A minibinder against a carboxypeptidase regulatory-like domain

The surface covered by the binder was a set of strands and their adjoining loops on a carboxypeptidase regulatory-like domain-containing protein from Pirellulaceae. It mixed aromatic and aliphatic side chains with charges of both signs. The binder was an 82-residue miniprotein with four strands and two helices.

Target sequence: MKLNQSIVSVAMIAALASSSVGCSGRDSTLGQVTGILKLDGEPVPNVSIEFFPIQGRPSLARTNAEGKFVAYYLPNQTGAVAGTHRLEYEFAQAGPDDVKFERPKRRGRKPTSELVMSPSEIEVVAGEDNVFDINLIEQ

Starting binder: RPRPRAGPRYTALAMKNEDALAQGAAESDDLVELLEDALAHVEAGGYTWVTLRMREDEDSPPEVYEVRGSAVARLLELYRRQ

Predicted structure:
């Protein structure tokens, strides 16, 4: 019962998974980006996150009911370009189901507190799974 | 200093339910086309939640809406009547 047989089996499985994940031969410039968004230790659902690189196309994500997200670079391509990204967010609002979309009307004032992302910048490493724990905090 | 790229005017992320990560995405500069593509995801993939991002101005924040997958067909009909 040698460790070598287990290592070989694991390596073969990992190689197959790597081939499946790396469908495009030139997307080594993208890093996969996932994570969770929290406010006061609680997951925050229904938040749209934009990942703005210094150069290149931004990536987009949406938090689920557990505050988790996956970033999309293109409709059929997850990930983000390598490098530093500034993070921006927008809360999703309930959309109508039987009338056209209208712009939300402000109530003439902003909320009494303004939440910011922490970290407000992240580093994406190409060819890797980049996992971030992001918090909304008061300024 | 480079400015953030605005990207498409309209995007959609589709989920199996509110707990799921996005498993389908669409984009277009035309809202009717976006809703058609989102509806195709809903019908083919069984997605029950759709997040729609709508950007009118390149430098303005987007408006973001959460809709039920069942609402997408009704919204499409409303916008086709223009």

Nothing was assayed: all structures and effects on binding were model predictions. Each mutant was built from, and compared with, the best design so far, called the reference.

The first replacement was L13N, in the binder's first strand, where the leucine packed against target Ala61 and Tyr72. The predicted effect on binding was strongly unfavorable, and the starting design remained the reference. The mutant could not be placed reliably on the target. An amide is costly to remove from water, and probably made a poor substitute for hydrocarbon between a methyl group and an aromatic ring.

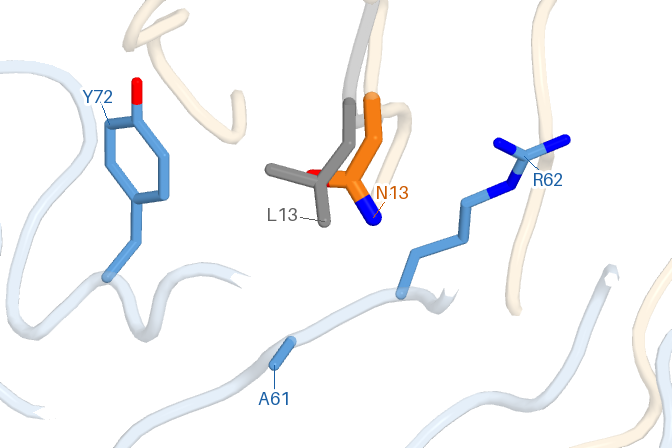
L13N superposed on the reference pose near target Ala61, Arg62 and Tyr72, with the old side chain gray, the new one orange and target residues blue. Here and below, any dashes link polar atoms that lie close in one sampled model; the text follows the consensus of the predictions, so the two can differ.

E66P altered the fourth strand, where the glutamate formed a salt bridge with target Arg62 and main-chain hydrogen bonds with Gln93 and Gly95. For this mutant, predicted binding was much lower, and no dependable complex emerged. Proline has neither a charge nor a backbone NH, so it could have upset both interactions at once.

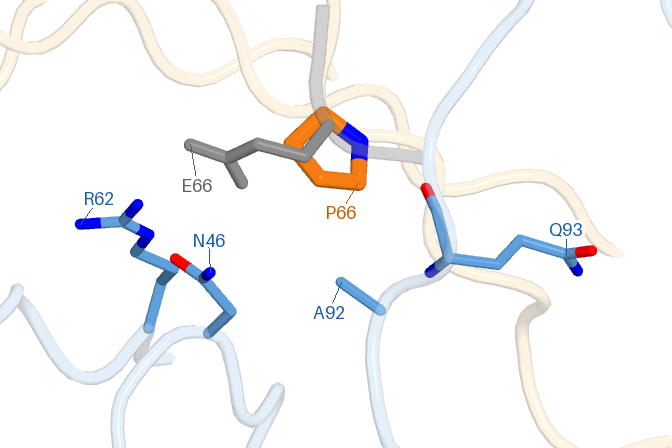
E66P superposed on the reference pose, with target Asn46, Arg62, Ala92 and Gln93.

Q23N/E27S shortened two side chains in the second strand. Binder Gln23 only grazed target Tyr72, while Glu27 paired with Arg57 and lay against Pro75. Introduced together, the replacements gave a severely compromised predicted affinity and an uncertain binding mode. Loss of the salt bridge was a plausible cause, although the two changes were not separated.

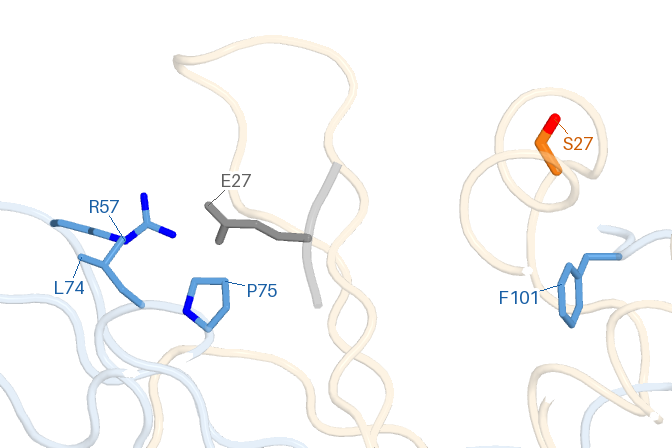
E27S superposed on the reference pose, with target Arg57, Leu74, Pro75 and Phe101.

P2F/A20H placed rings in two binder loops. Pro2 had no lasting contact, and Ala20 brushed target Arg62 and Asn64. The pair was predicted to be strongly affinity-reducing, with no well-defined pose. Such slight original contacts did little to explain the result.

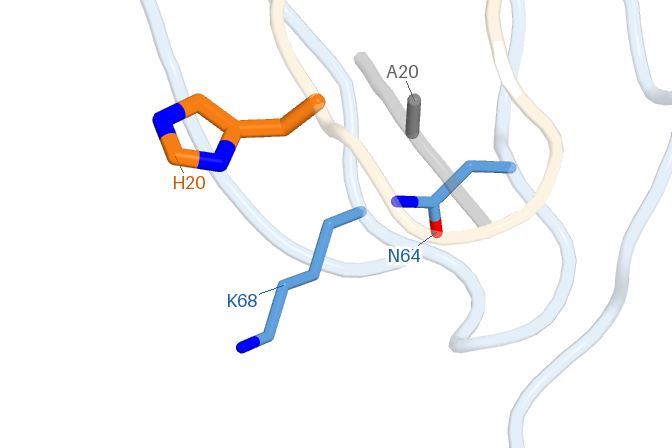
A20H superposed on the reference pose, with target Asn64 and Lys68.

L52Y enlarged a third-strand residue that rested on target Phe101. Under this replacement, predicted affinity went down sharply, and the binder's position became uncertain. The rigid, hydroxyl-bearing ring may have fitted badly against Phe101 or within the binder itself.

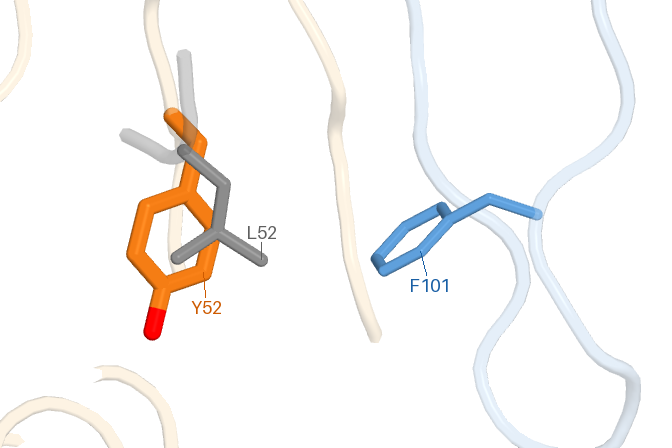
L52Y superposed on the reference pose, with target Phe101.

L52A trimmed the same leucine, the partner of target Phe101, to a methyl group. Its modelled effect on binding was also strongly unfavorable, and no trustworthy pose was found. That both a larger and a smaller residue fared poorly suggested a need for leucine's particular size and shape, whether for the interface or for the fold.

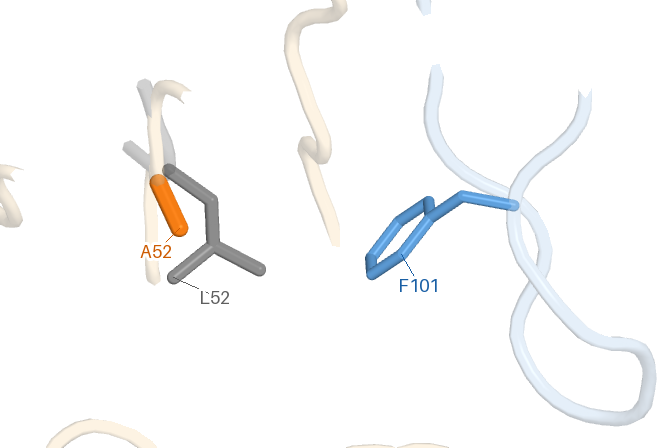
L52A superposed on the reference pose, with target Phe101.

A22L/A71L enlarged two binder alanines. Ala22, in a loop, made a backbone hydrogen bond to target Tyr72, and Ala71, in the second helix, packed on Asp97. For this mutant, computed binding was far lower, and the complex was poorly defined. A leucine might have crowded the acidic target loop around Asp97, but either replacement could have been responsible.

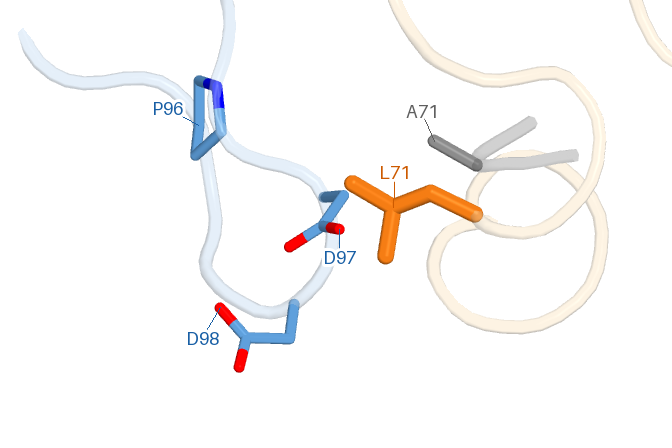
A71L superposed on the reference pose, with target Pro96, Asp97 and Asp98.

D19N/E27D made two conservative changes. Binder Asp19 lay against target Ala65 and bonded through its backbone to Asn64, while Glu27 met Arg57 and Pro75. Together the replacements gave a badly compromised predicted affinity, without a credible pose. Aspartate retained the charge at position 27 but lacked a methylene, which hinted that reach mattered. The charge removed at position 19 offered another explanation.

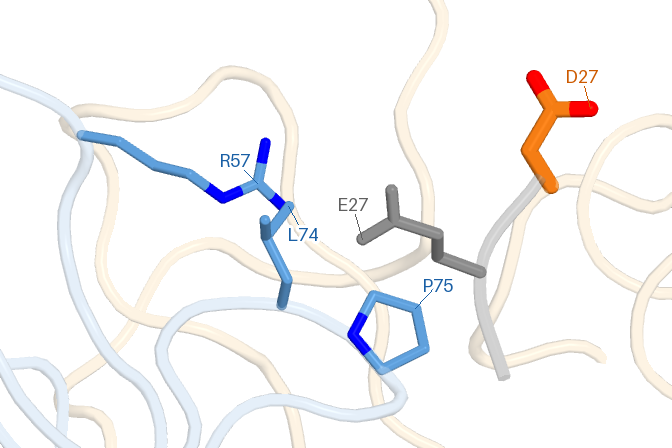
E27D superposed on the reference pose, with target Arg57, Leu74 and Pro75.

R53Q/L78Y involved the third strand and the second helix. Binder Arg53 formed a salt bridge with target Glu50, hydrogen-bonded to Ser48 and packed on Leu60, while Leu78 touched Val99. The mutant was predicted to be severely affinity-reducing, and its placement was unresolved. Glutamine could not have supplied arginine's charge or length, although the added tyrosine may have contributed.

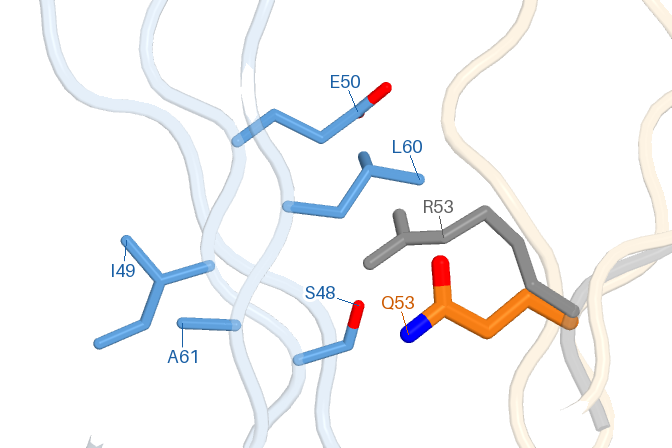
R53Q superposed on the reference pose, with target Ser48, Ile49, Glu50, Leu60 and Ala61.

Q23N/E66Q shortened binder Gln23, at the edge of target Tyr72, and neutralized Glu66, the partner of Arg62, Gln93 and Gly95. Under these replacements, modelled affinity fell steeply, and no reliable pose remained. Unlike proline, glutamine could still form the main-chain bonds, which pointed to the charge at position 66. The inference was tentative because Q23N had also appeared in an earlier poor mutant.

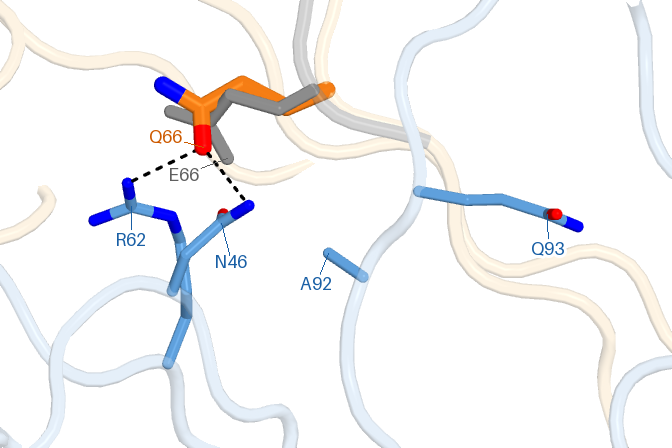
E66Q, with target Asn46, Arg62, Ala92 and Gln93.

A6N/A26V changed binder Ala6, a loop residue without a steady contact, and Ala26, a second-strand residue that skimmed target Pro75. The predicted effect on binding was favorable, and this mutant became the reference. Neither new side chain gained a contact. Elsewhere, binder Arg1 no longer sat near the like-charged target Arg86, while Ala25 lost its packing on Pro75 and Met54 its packing on Phe101. Relief of repulsion or valine's preference for strands may have helped, but the contacts gave no clear explanation.

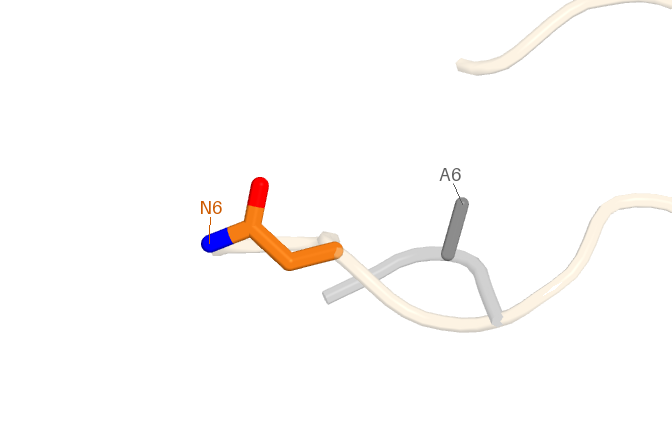
A6N, with no target residue close enough to be drawn.

R55V/R68F exchanged two binder arginines for hydrophobic residues. Arg55, in the third strand, formed a salt bridge with target Glu50, whereas Arg68, in the fourth, had no persistent partner. For this mutant, predicted binding was much lower, with no settled orientation. Valine could not pair with Glu50, and the change at position 68 removed a positive charge near an acidic target loop. Either could have mattered.

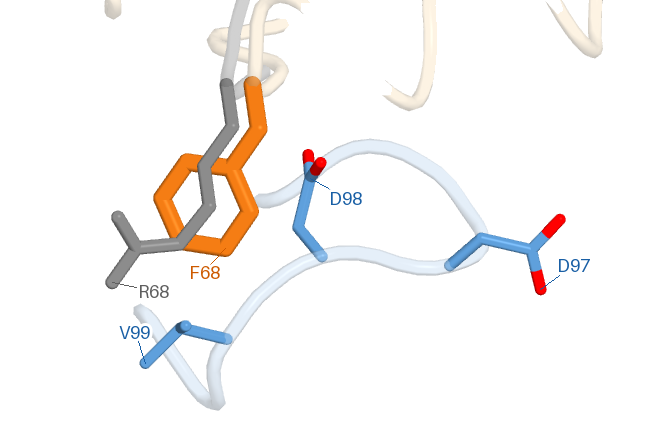
R68F superposed on the reference pose, with target Asp97, Asp98 and Val99.

T51E/R68H changed binder Thr51, which packed on target Arg62 from the third strand, and again replaced the unpartnered Arg68. The combination gave a greatly compromised computed affinity, and the complex could not be modelled with confidence. An acid near Arg62 might have looked complementary, but binder Glu66 already served that arginine, and a second carboxylate could have repelled the first. Loss of Arg68, shared with the preceding mutant, was also a candidate.

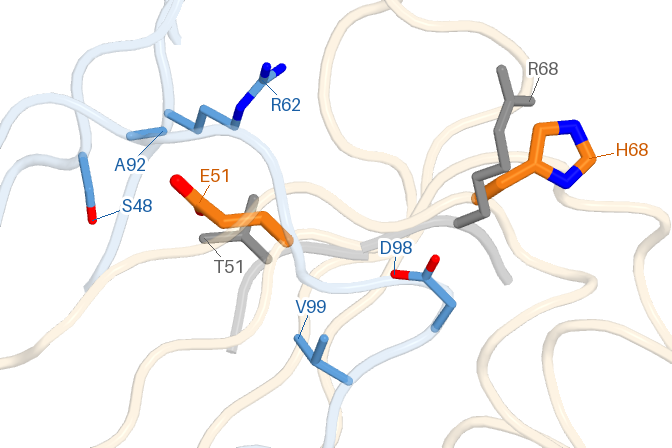
T51E/R68H, with target Ser48, Arg62, Ala92, Asp98 and Val99.

A25M lengthened a second-strand side chain that packed on target Tyr72. It was predicted to be affinity-enhancing and was carried into the reference. The methionine spanned Tyr72, Leu74 and Pro75, and its flexible, nonpolar chain probably covered a patch that alanine had left exposed. The binder also gained hydrogen bonds from the Gly24 backbone to target Tyr72 and from Thr51 to Arg62, and its Pro62 came to rest on Glu90.

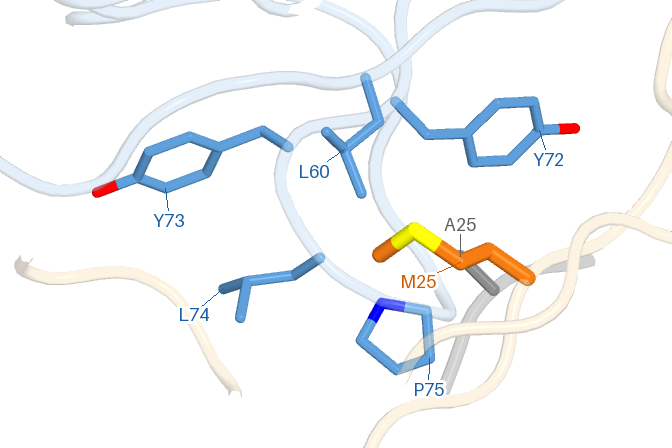
A25M, with target Leu60, Tyr72, Tyr73, Leu74 and Pro75.

Q23E/P61R introduced two charges. Binder Gln23 by then made a backbone hydrogen bond to target Tyr72, and Pro61, in a loop, scarcely reached Glu90. Under these replacements, predicted affinity went up, and both entered the reference. Glu23 kept the backbone bond. Arg61 packed on target Glu90, formed a salt bridge with it and hydrogen-bonded to the backbone of Tyr89. These new contacts made the arginine the likelier contributor, though it was not tested alone.

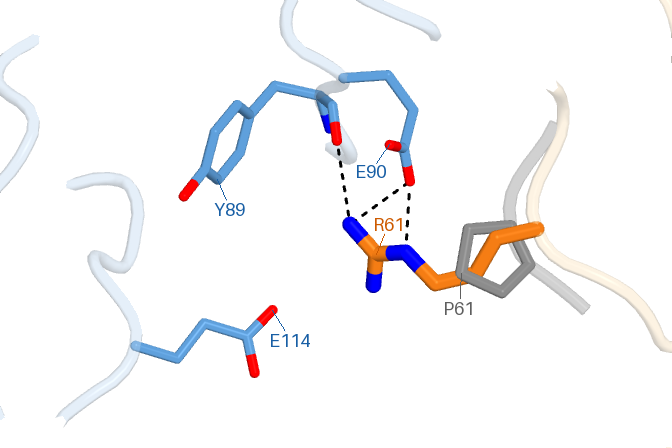
P61R, with the earlier binder superposed on the mutant's pose, and target Tyr89, Glu90 and Glu114.

A22P/L78A changed binder Ala22, now only lightly touching target Val70 and Tyr72, and Leu78, which no longer had a steady contact. The predicted effect on binding was essentially null, and the reference was retained. Pro22 made a backbone hydrogen bond to Tyr72, and Ala78 found no partner. Binder Leu21 gained packing on target Val70, and Glu66 a hydrogen bond to Asn46. Against this, the binder's Leu13 lost target Ala61, its Glu23 lost Tyr72 and its Arg74 lost the salt bridge to Asp97. The exchanges apparently balanced.

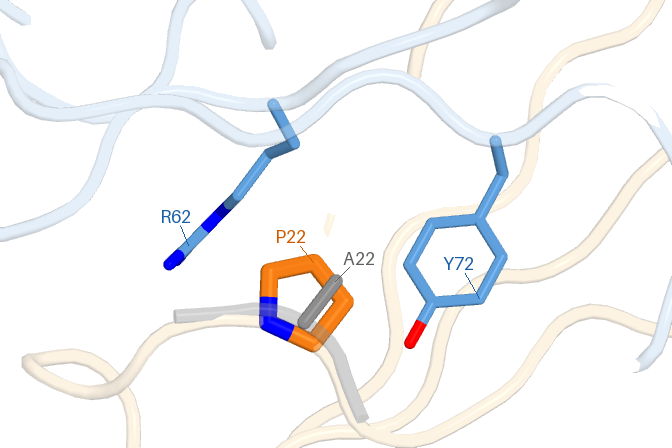
A22P, with target Arg62 and Tyr72.

G24A/E43R altered binder Gly24, whose backbone bonded to target Tyr72, and Glu43, a first-helix residue with no regular contact. For this mutant, modelled binding was about steady, and the reference stood. Ala24 merely brushed Tyr72, and Arg43 did not engage the target. Binder Leu13 gained packing on target Arg62, while Arg53 lost its hydrogen bond to Ser48. Neither lost bond appeared indispensable.

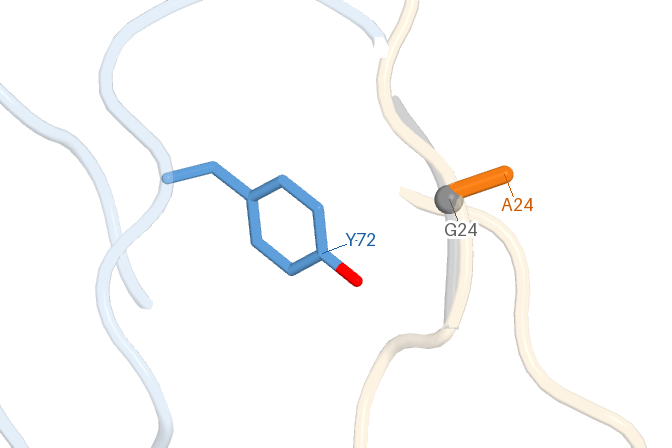
G24A, with target Tyr72.

E27N/E33P removed two acids from the binder. Glu27 still paired with target Arg57 and packed on Pro75, while Glu33, in the first helix, had no stable contact. The pair gave a compromised predicted affinity and was not kept. Asn27 hardly reached Arg57, and Pro33 had no partner. Hydrogen bonds from binder Glu23 to target Tyr72 and from Arg53 to Ser48 also disappeared. Serine, aspartate and asparagine at position 27 had all accompanied losses, suggesting a need for both charge and length, though here proline could also have disturbed the helix.

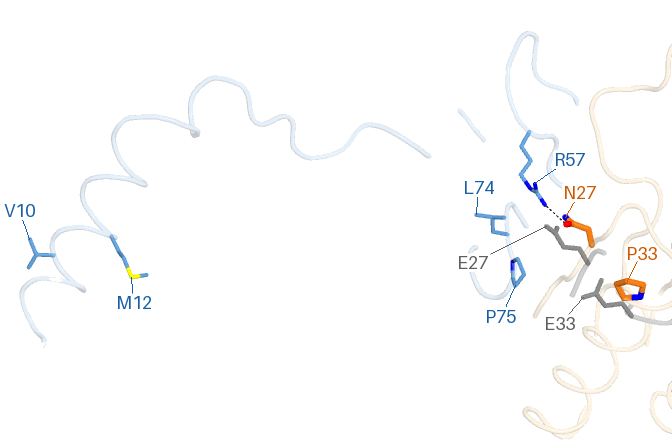
E27N/E33P, with target Val10, Met12, Arg57, Leu74 and Pro75.

M15Q made a first-strand side chain polar where it lay against target Arg62. It was predicted to be roughly affinity-neutral and was not adopted. Glutamine packed on the same arginine, so a flexible chain of similar length seemed sufficient.

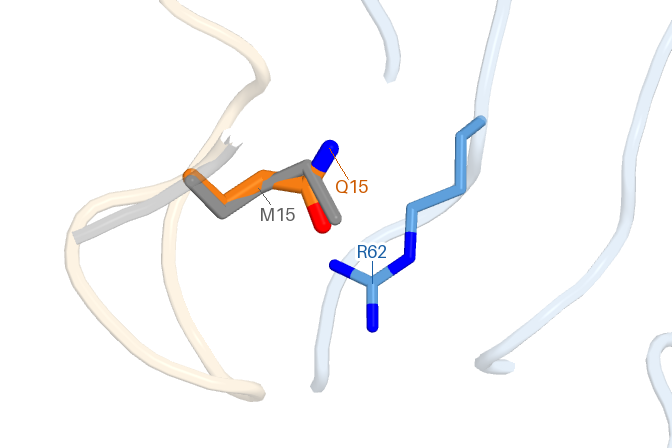
M15Q, with target Arg62.

The best design was therefore A6N/Q23E/A25M/A26V/P61R, whose predicted binding was far better than that of the starting design and whose interface was modelled with confidence.

Final binder: RPRPRNGPRYTALAMKNEDALAEGMVESDDLVELLEDALAHVEAGGYTWVTLRMREDEDSRPEVYEVRGSAVARLLELYRRQ

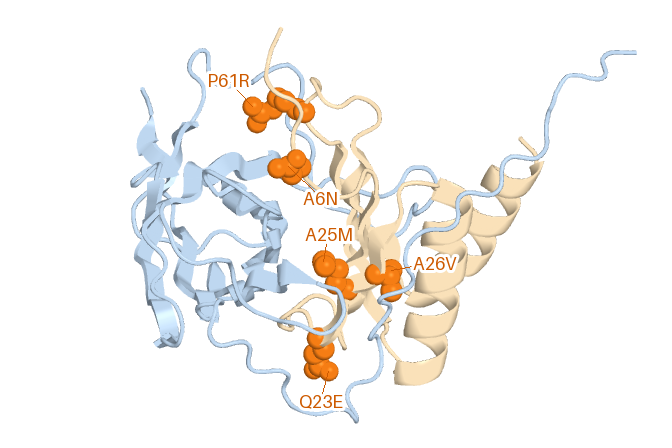
The final complex, with the target pale blue, the binder pale orange and side chains that differ from the start shown as orange spheres.

In this complex, binder Asn6 hydrogen-bonded to the backbone of target Gly56, and Arg68 engaged Asp98 and Lys100. Additional salt bridges joined binder Arg5 to target Glu88, Glu18 to Arg103 and Arg74 to Asp97, although Arg5 also lay near the like-charged Arg86.

Overall, the predictions favored nonpolar cover around target Tyr72, with leucine at binder position 13 and methionine at 25, the latter extending to Leu74 and Pro75. They also favored leucine at 52, although its contact with target Phe101 did not persist in the final model. These preferences rested on single replacements. The charged positions, judged largely from paired replacements, appeared to need long, complementary side chains: glutamate at 27 for target Arg57, glutamate at 66 for Arg62, arginines at 53 and 55 for Glu50, and arginine at 61 for Glu90. Binder positions 64 and 66 also supplied main-chain bonds to the target loop containing Gln93 and Gly95.

The predictions argued against a small polar residue at 13, a much larger or smaller residue at 52 and proline at 66. Less directly, they discouraged shortening or neutralizing the salt-bridge partners, adding an acid at 51 and replacing Arg68. Glutamine at 15 was tolerated, as were the pairs A22P/L78A and G24A/E43R, but none offered a predicted gain.